Designing a nanobody against a Bacillus cereus group protein

A glycine in a helix, with no side chain to shield its backbone, is the most distinctive residue of this site on a group-specific protein from the Bacillus cereus group. The binder is a nanobody, numbered sequentially along its chain. Nothing here is measured in a lab: the structures are predictions, and each effect is judged from the modelled interface.

Target: MEIEALIVQPKEDVLICNLPCTLEVFEGVLGGNVSLMDLPYGYVLICKENKGKQINKVILKRNIEDTFIVVKKDGETGSVMGVKEEKDLLVDIFSKEHIVEEDFDVLVNVLC

Starting nanobody: EVQLVESGGGLVQAGGSLRLSCVASGIGANVDFMAWYRQPPGNERDWVATIIQDRTKYADSVKGRFTVSRDNAKNTLYLQMNSLEPEDTATYYCWDIITQIWGQGTLVTVSS

That glycine is target G28, in a helix with E24, V25 and V29, and the site extends over strand residues I7, L15, C17 and P20 and the loop at Q9. Mutations are always in the binder, and each mutant is built on and compared with the incumbent, the best design so far.

1. Problem: What does D54N+K57T+Q100T do? In CDR2, D54 has no steady contact, while K57 packs on target L30 and T67 and forms a salt bridge with D66, close to the like charge of K48. In CDR3, Q100 hydrogen-bonds to target T22 and touches V25. Solution: Computed binding goes up, and this mutant becomes the incumbent. The pose shifts, T100 settles on target P20, and neither N54 nor T57 holds a steady contact. Binder I52, Q53 and R55 gain packing on target Q9, L15 and P10, respectively. The new seating may outweigh the lost salt bridge, but no single mutation can take the credit.

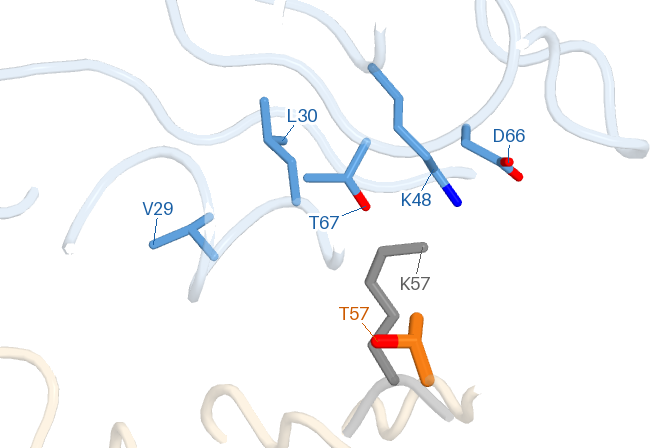
K57T near target L30, K48, D66 and T67, with the old side chain gray, the new one orange and target residues blue. The close-ups each come from a single predicted structure, whose polar contacts are dashed; some don't hold up in repeat predictions, and the text doesn't count them.

2. Problem: I52 in CDR2 packs on target Q9 and V29, and I98 in CDR3 grazes E2 and the stretch from C17 to P20. How does I52K+I98F fare? Solution: Computed binding drops sharply, and the mutant has no reliable pose. Burying a lysine charge against valine is a plausible cost, though the larger ring at 98 could also interfere.

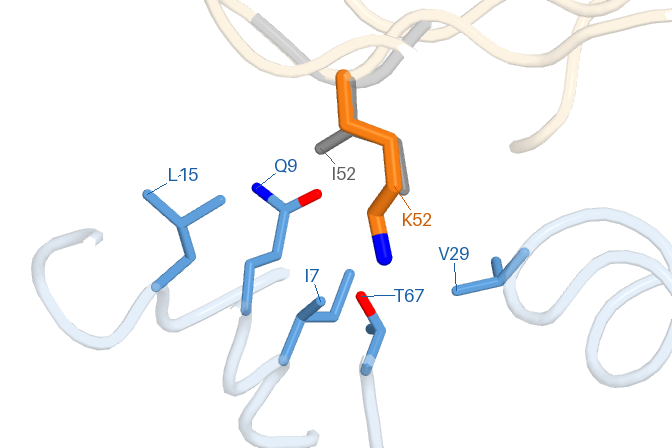
I52K laid onto the incumbent's pose, near target I7, Q9 and V29.

3. Problem: What about I98T alone, at that lightly touching position beside target C17 to P20? Solution: Computed binding goes far down. T98 still brushes target E2, N18 and P20, but no longer C17 or L19. Binder R55 trades target P10 and Q54 for a salt bridge with E12. Isoleucine may supply useful nonpolar cover, although such faint contacts hardly explain so large a loss.

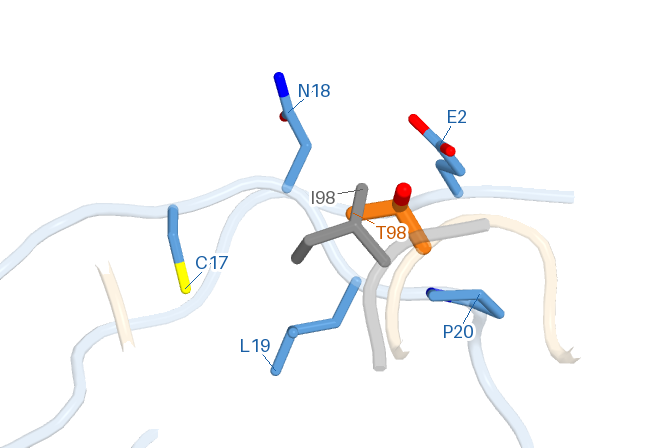
I98T beside target C17, N18, L19 and P20.

4. Problem: F33 in CDR1 rests on target C17, and I52 on Q9 and V29. What follows from F33W+I52M? Solution: The result is a steep fall in computed binding. W33 spreads over target I7, L15, C17 and L19, and M52 touches I7 and Q9 but not V29. Binder T100 leaves target P20. The added bulk may prop the binder away from its other contacts.

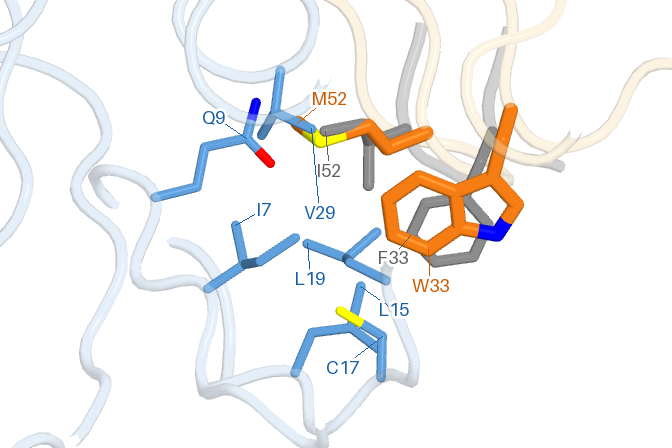
F33W+I52M among target I7, Q9, L15, C17, L19 and V29.

5. Problem: I52 lies on target Q9 and V29, R55 packs on Q9 and P10 and hydrogen-bonds to target Q54, and I97 in CDR3 skims P20 and the helix. What is the effect of I52V+R55T+I97L? Solution: Computed binding is far lower, with no dependable pose. Shortening both CDR2 side chains may remove support, but the mutations cannot be separated.

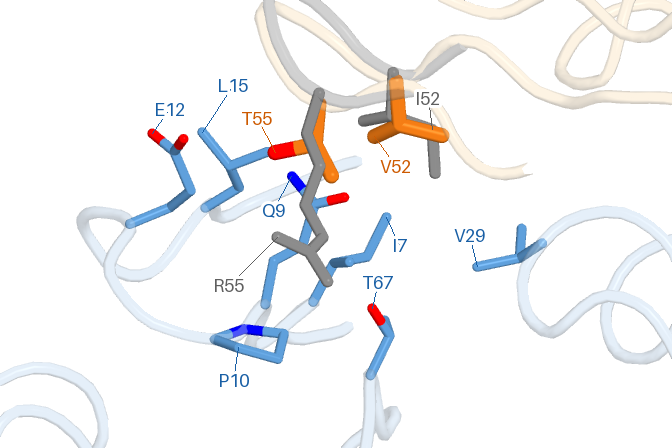
I52V+R55T laid onto the incumbent's pose, near target Q9, P10 and V29.

6. Problem: T50 in CDR2 hydrogen-bonds to the backbone of target G28 and packs on V29. What does T50E do? Solution: Computed binding plunges, and no trustworthy pose emerges. Threonine's hydroxyl can donate a hydrogen bond to an exposed backbone carbonyl. Glutamate is longer, charged and normally unable to donate, so it probably cannot fit this close approach.

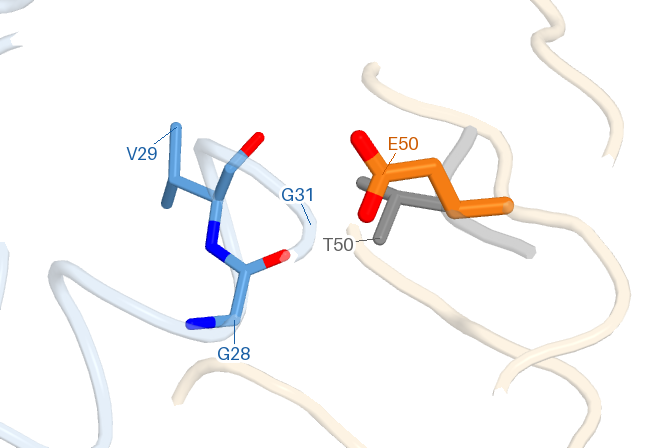
T50E beside target G28, V29 and G31.

7. Problem: N30 in CDR1 has no steady contact, I98 grazes the target strand around N18, and T100 sits on P20. How does N30S+I98Y+T100Q compare? Solution: Computed binding goes down by a wide margin. S30 stays free, Y98 packs on target N18, and Q100 touches P20 and V25 and hydrogen-bonds to T22. Meanwhile binder I52 loses target Q9, and R55 loses P10 and Q54. The CDR3 gains may come at the expense of CDR2's seating.

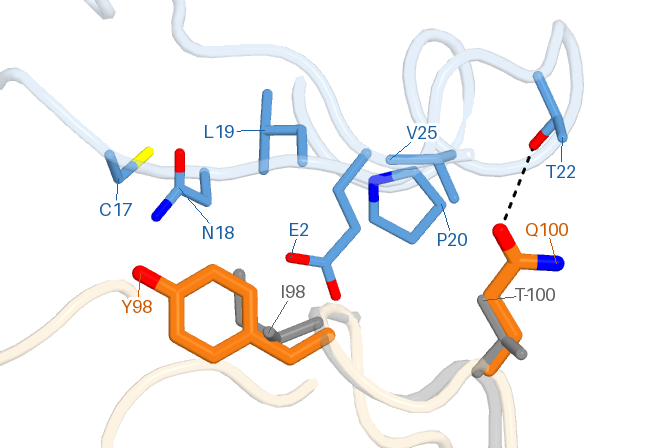
I98Y+T100Q near target N18, P20, T22 and V25.

8. Problem: R55 lies on target Q9 and P10 and hydrogen-bonds to Q54. What happens with R55F? Solution: A large drop in computed binding follows. F55 keeps the packing but cannot make the hydrogen bond. A bulky nonpolar ring may suit this polar loop poorly, with no bond to offset the cost.

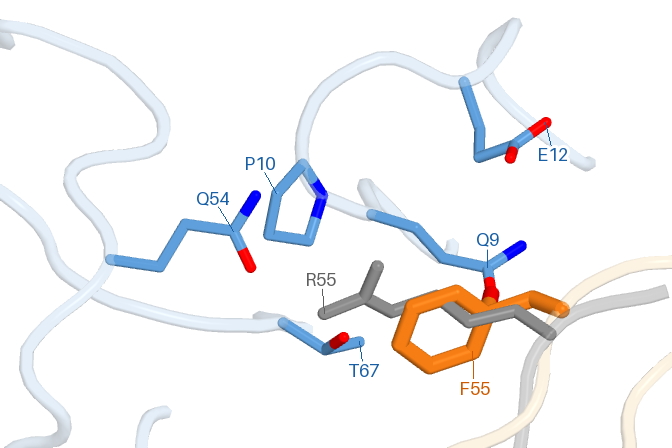
R55F near target Q9, P10 and Q54.

9. Problem: T100 packs on target P20. What does restoring the original residue, T100Q, do by itself? Solution: Computed binding falls a long way. Q100 only brushes target E24 and V25, binder W95 loses V25, and I52 loses Q9, though CDR3 picks up other contacts. Compact threonine seems to fit the proline better, which suggests that it contributes to the gain in mutant 1.

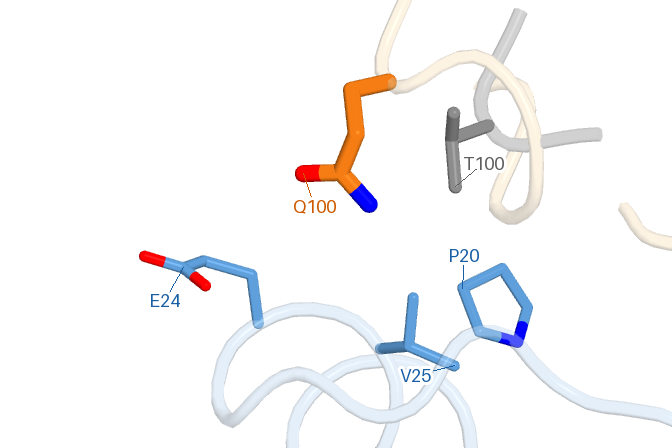
T100Q near target P20, E24 and V25.

10. Problem: R55 holds target Q9, P10 and Q54, while I97 lightly touches P20, V25, G28 and V29. What comes of R55I+I97A? Solution: Computed binding goes down heavily. I55 packs on target Q9, E12 and L15, A97 makes only faint contact, and the pose shifts, taking binder Q53 off L15 and T100 off P20. Either nonpolar bulk at 55 or lost volume at 97 could be responsible.

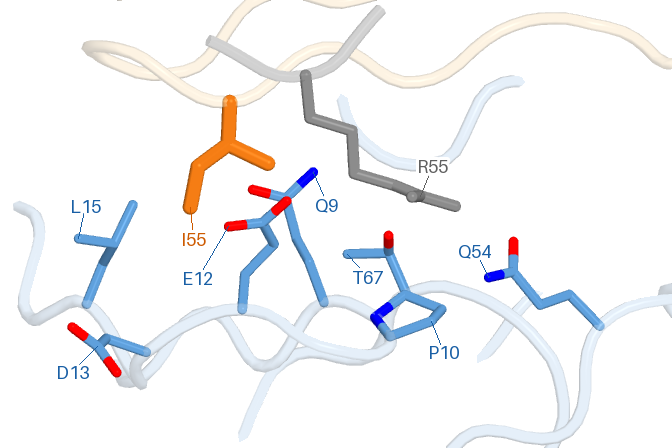
R55I near target Q9, P10, E12, L15 and Q54.

11. Problem: With R55 on target Q9, P10 and Q54, and T100 on P20, what does R55L+T100S do? Solution: Again computed binding is much lower. The binder takes a different pose, with L55 on target I7 and Q9 and S100 just reaching E24. Leucine may seek a more nonpolar surface, and serine lacks the methyl group that could help threonine sit on proline.

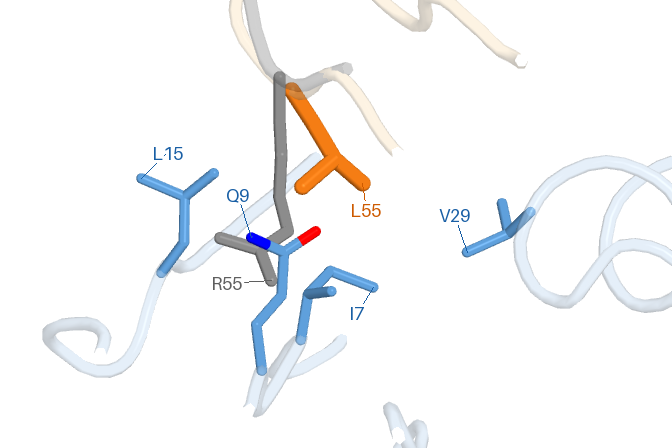
R55L near target I7 and Q9, with the old binder laid onto the new pose.

12. Problem: R55G removes the side chain that meets target Q9, P10 and Q54. Which way does computed binding move? Solution: It goes up, and this mutant is the new incumbent. G55 only skims target Q9 and E12, while binder I52 gains packing on I7. Arginine's hydrogen bond is evidently dispensable. Glycine may relieve crowding or let CDR2 turn more easily, which would also fit the losses with bulky nonpolar residues here.

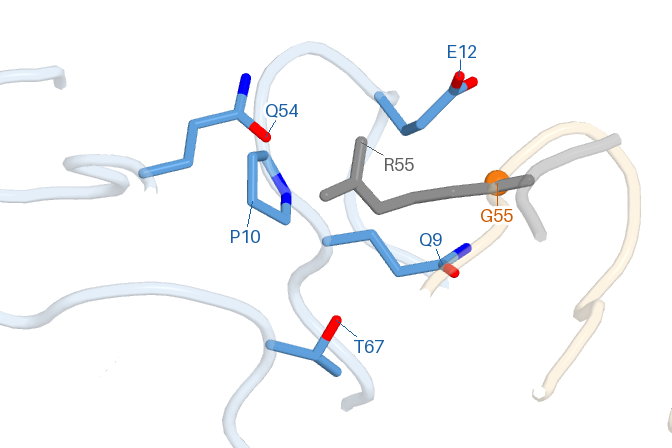
R55G near target Q9, P10, E12 and Q54.

13. Problem: I97 now packs on target V29. How does I97Y fare? Solution: Computed binding goes down. Y97 reaches target L19 as well as V29, but binder F33 loses L15 and I52 loses V29. The ring may displace its neighbours from the hydrophobic patch they share.

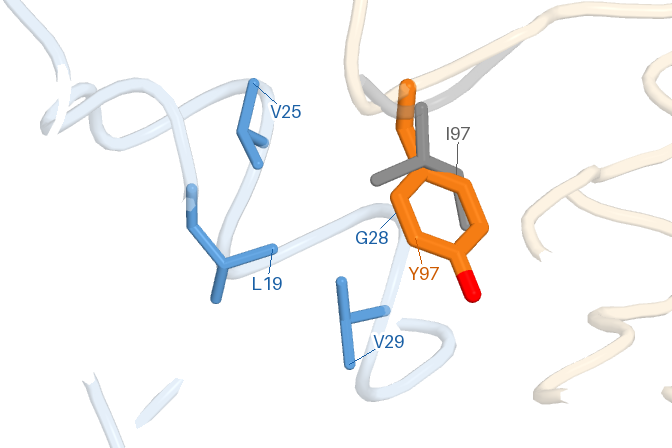
I97Y among target L19, V25, G28 and V29.

14. Problem: Binder N54 grazes target E12, and G55 grazes Q9 and E12. What is the effect of N54K+G55L? Solution: Computed binding sinks markedly. K54 finds no steady partner, despite the nearby glutamate, and L55 packs on target Q9 and T67. This fits the idea that nonpolar bulk at 55 is costly, though the lysine may share the blame.

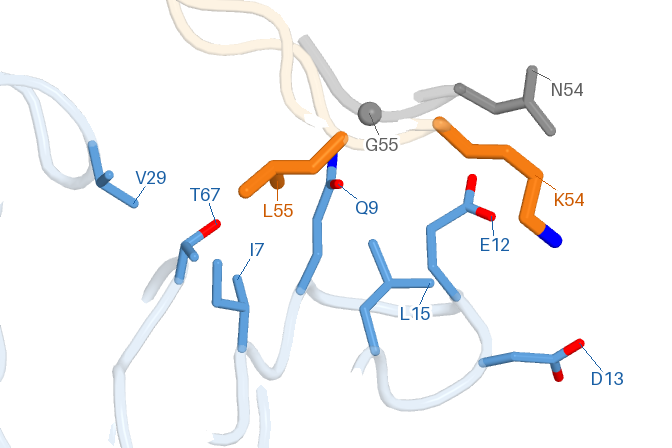
N54K+G55L near target Q9, E12 and T67.

15. Problem: T56 in CDR2 makes only slight contact with target Q9. What does T56F do? Solution: Computed binding stays about level, and the incumbent stands. F56 has no steady contact, so its ring probably points away from the interface.

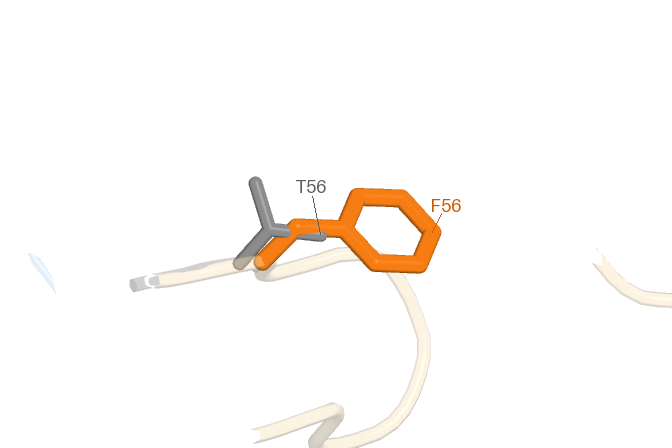
T56F, with no target residue close enough to draw.

16. Problem: T50 hydrogen-bonds to target G28, I52 packs on I7, Q9 and V29 with a backbone hydrogen bond to Q9, and N54 brushes E12. How does T50S+I52A+N54H compare? Solution: Computed binding goes far down, and the pose becomes uncertain. Serine keeps a hydroxyl, but alanine gives up most of isoleucine's packing surface. That is a likely cause, though it is not tested alone.

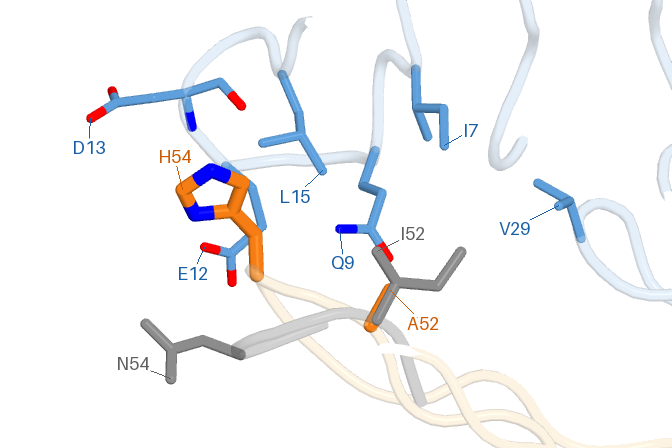
I52A+N54H laid onto the incumbent's pose, near target I7, Q9, E12 and V29.

17. Problem: F33 packs on target L15 and C17, and I97 on V29. What does F33I+I97L do? Solution: Computed binding rises, and this mutant takes over as incumbent. I33 keeps target C17, L97 covers G28 and V29, and binder T50 gains packing on V29. Aliphatic side chains of moderate size may fit together better against the helix, but the gain belongs to the pair.

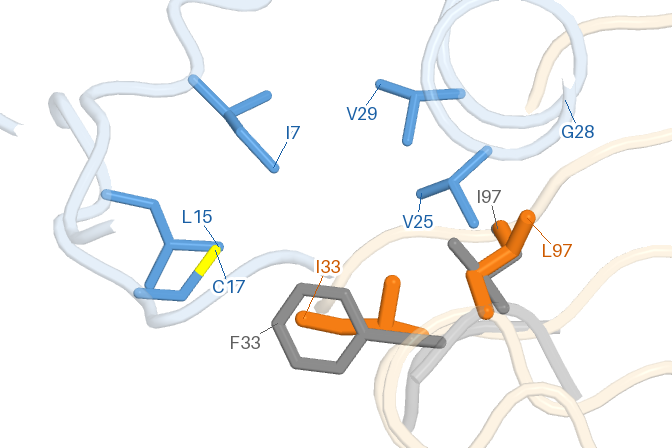
F33I+I97L among target L15, C17, G28 and V29.

The best design is mutant 17, which carries F33I+D54N+R55G+K57T+I97L+Q100T. Its computed binding is far above that of the start, and its interface is predicted with confidence.

Final nanobody: EVQLVESGGGLVQAGGSLRLSCVASGIGANVDIMAWYRQPPGNERDWVATIIQNGTTYADSVKGRFTVSRDNAKNTLYLQMNSLEPEDTATYYCWDLITTIWGQGTLVTVSS

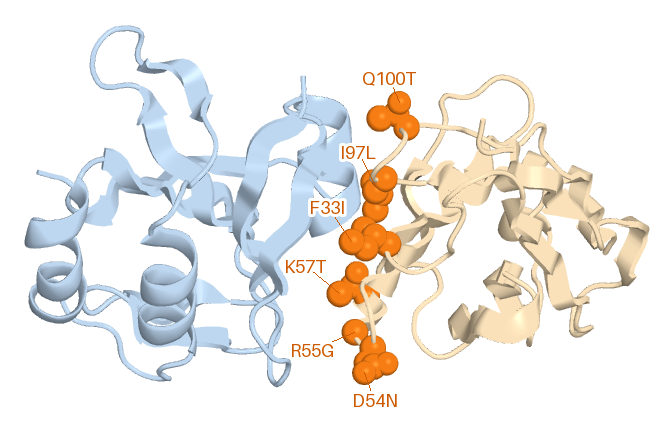
The final complex, with the target pale blue, the binder pale orange and the side chains that differ from the start as orange spheres.

The predictions favor a close, mostly nonpolar fit around the target helix. Binder T50 supplies a small hydrogen-bond donor for the G28 backbone, L97 covers G28 and V29, and W95 lies on E24 and V25. On the strand side, I52 packs on target I7 and Q9, I33 on C17, Q53 on L15 and compact T100 on P20. Framework W47 on target G31 and a salt bridge from D60 to target K53 complete the interface, though neither is tested by mutation.

The predictions also favor glycine at binder position 55 and keeping isoleucine at 52 and 98, while 56 tolerates a ring. They argue against glutamate at 50, bulky nonpolar residues at 55, tyrosine at 97, threonine at 98 and glutamine at 100, and against enlarging a side chain for extra contacts when its neighbours lose theirs.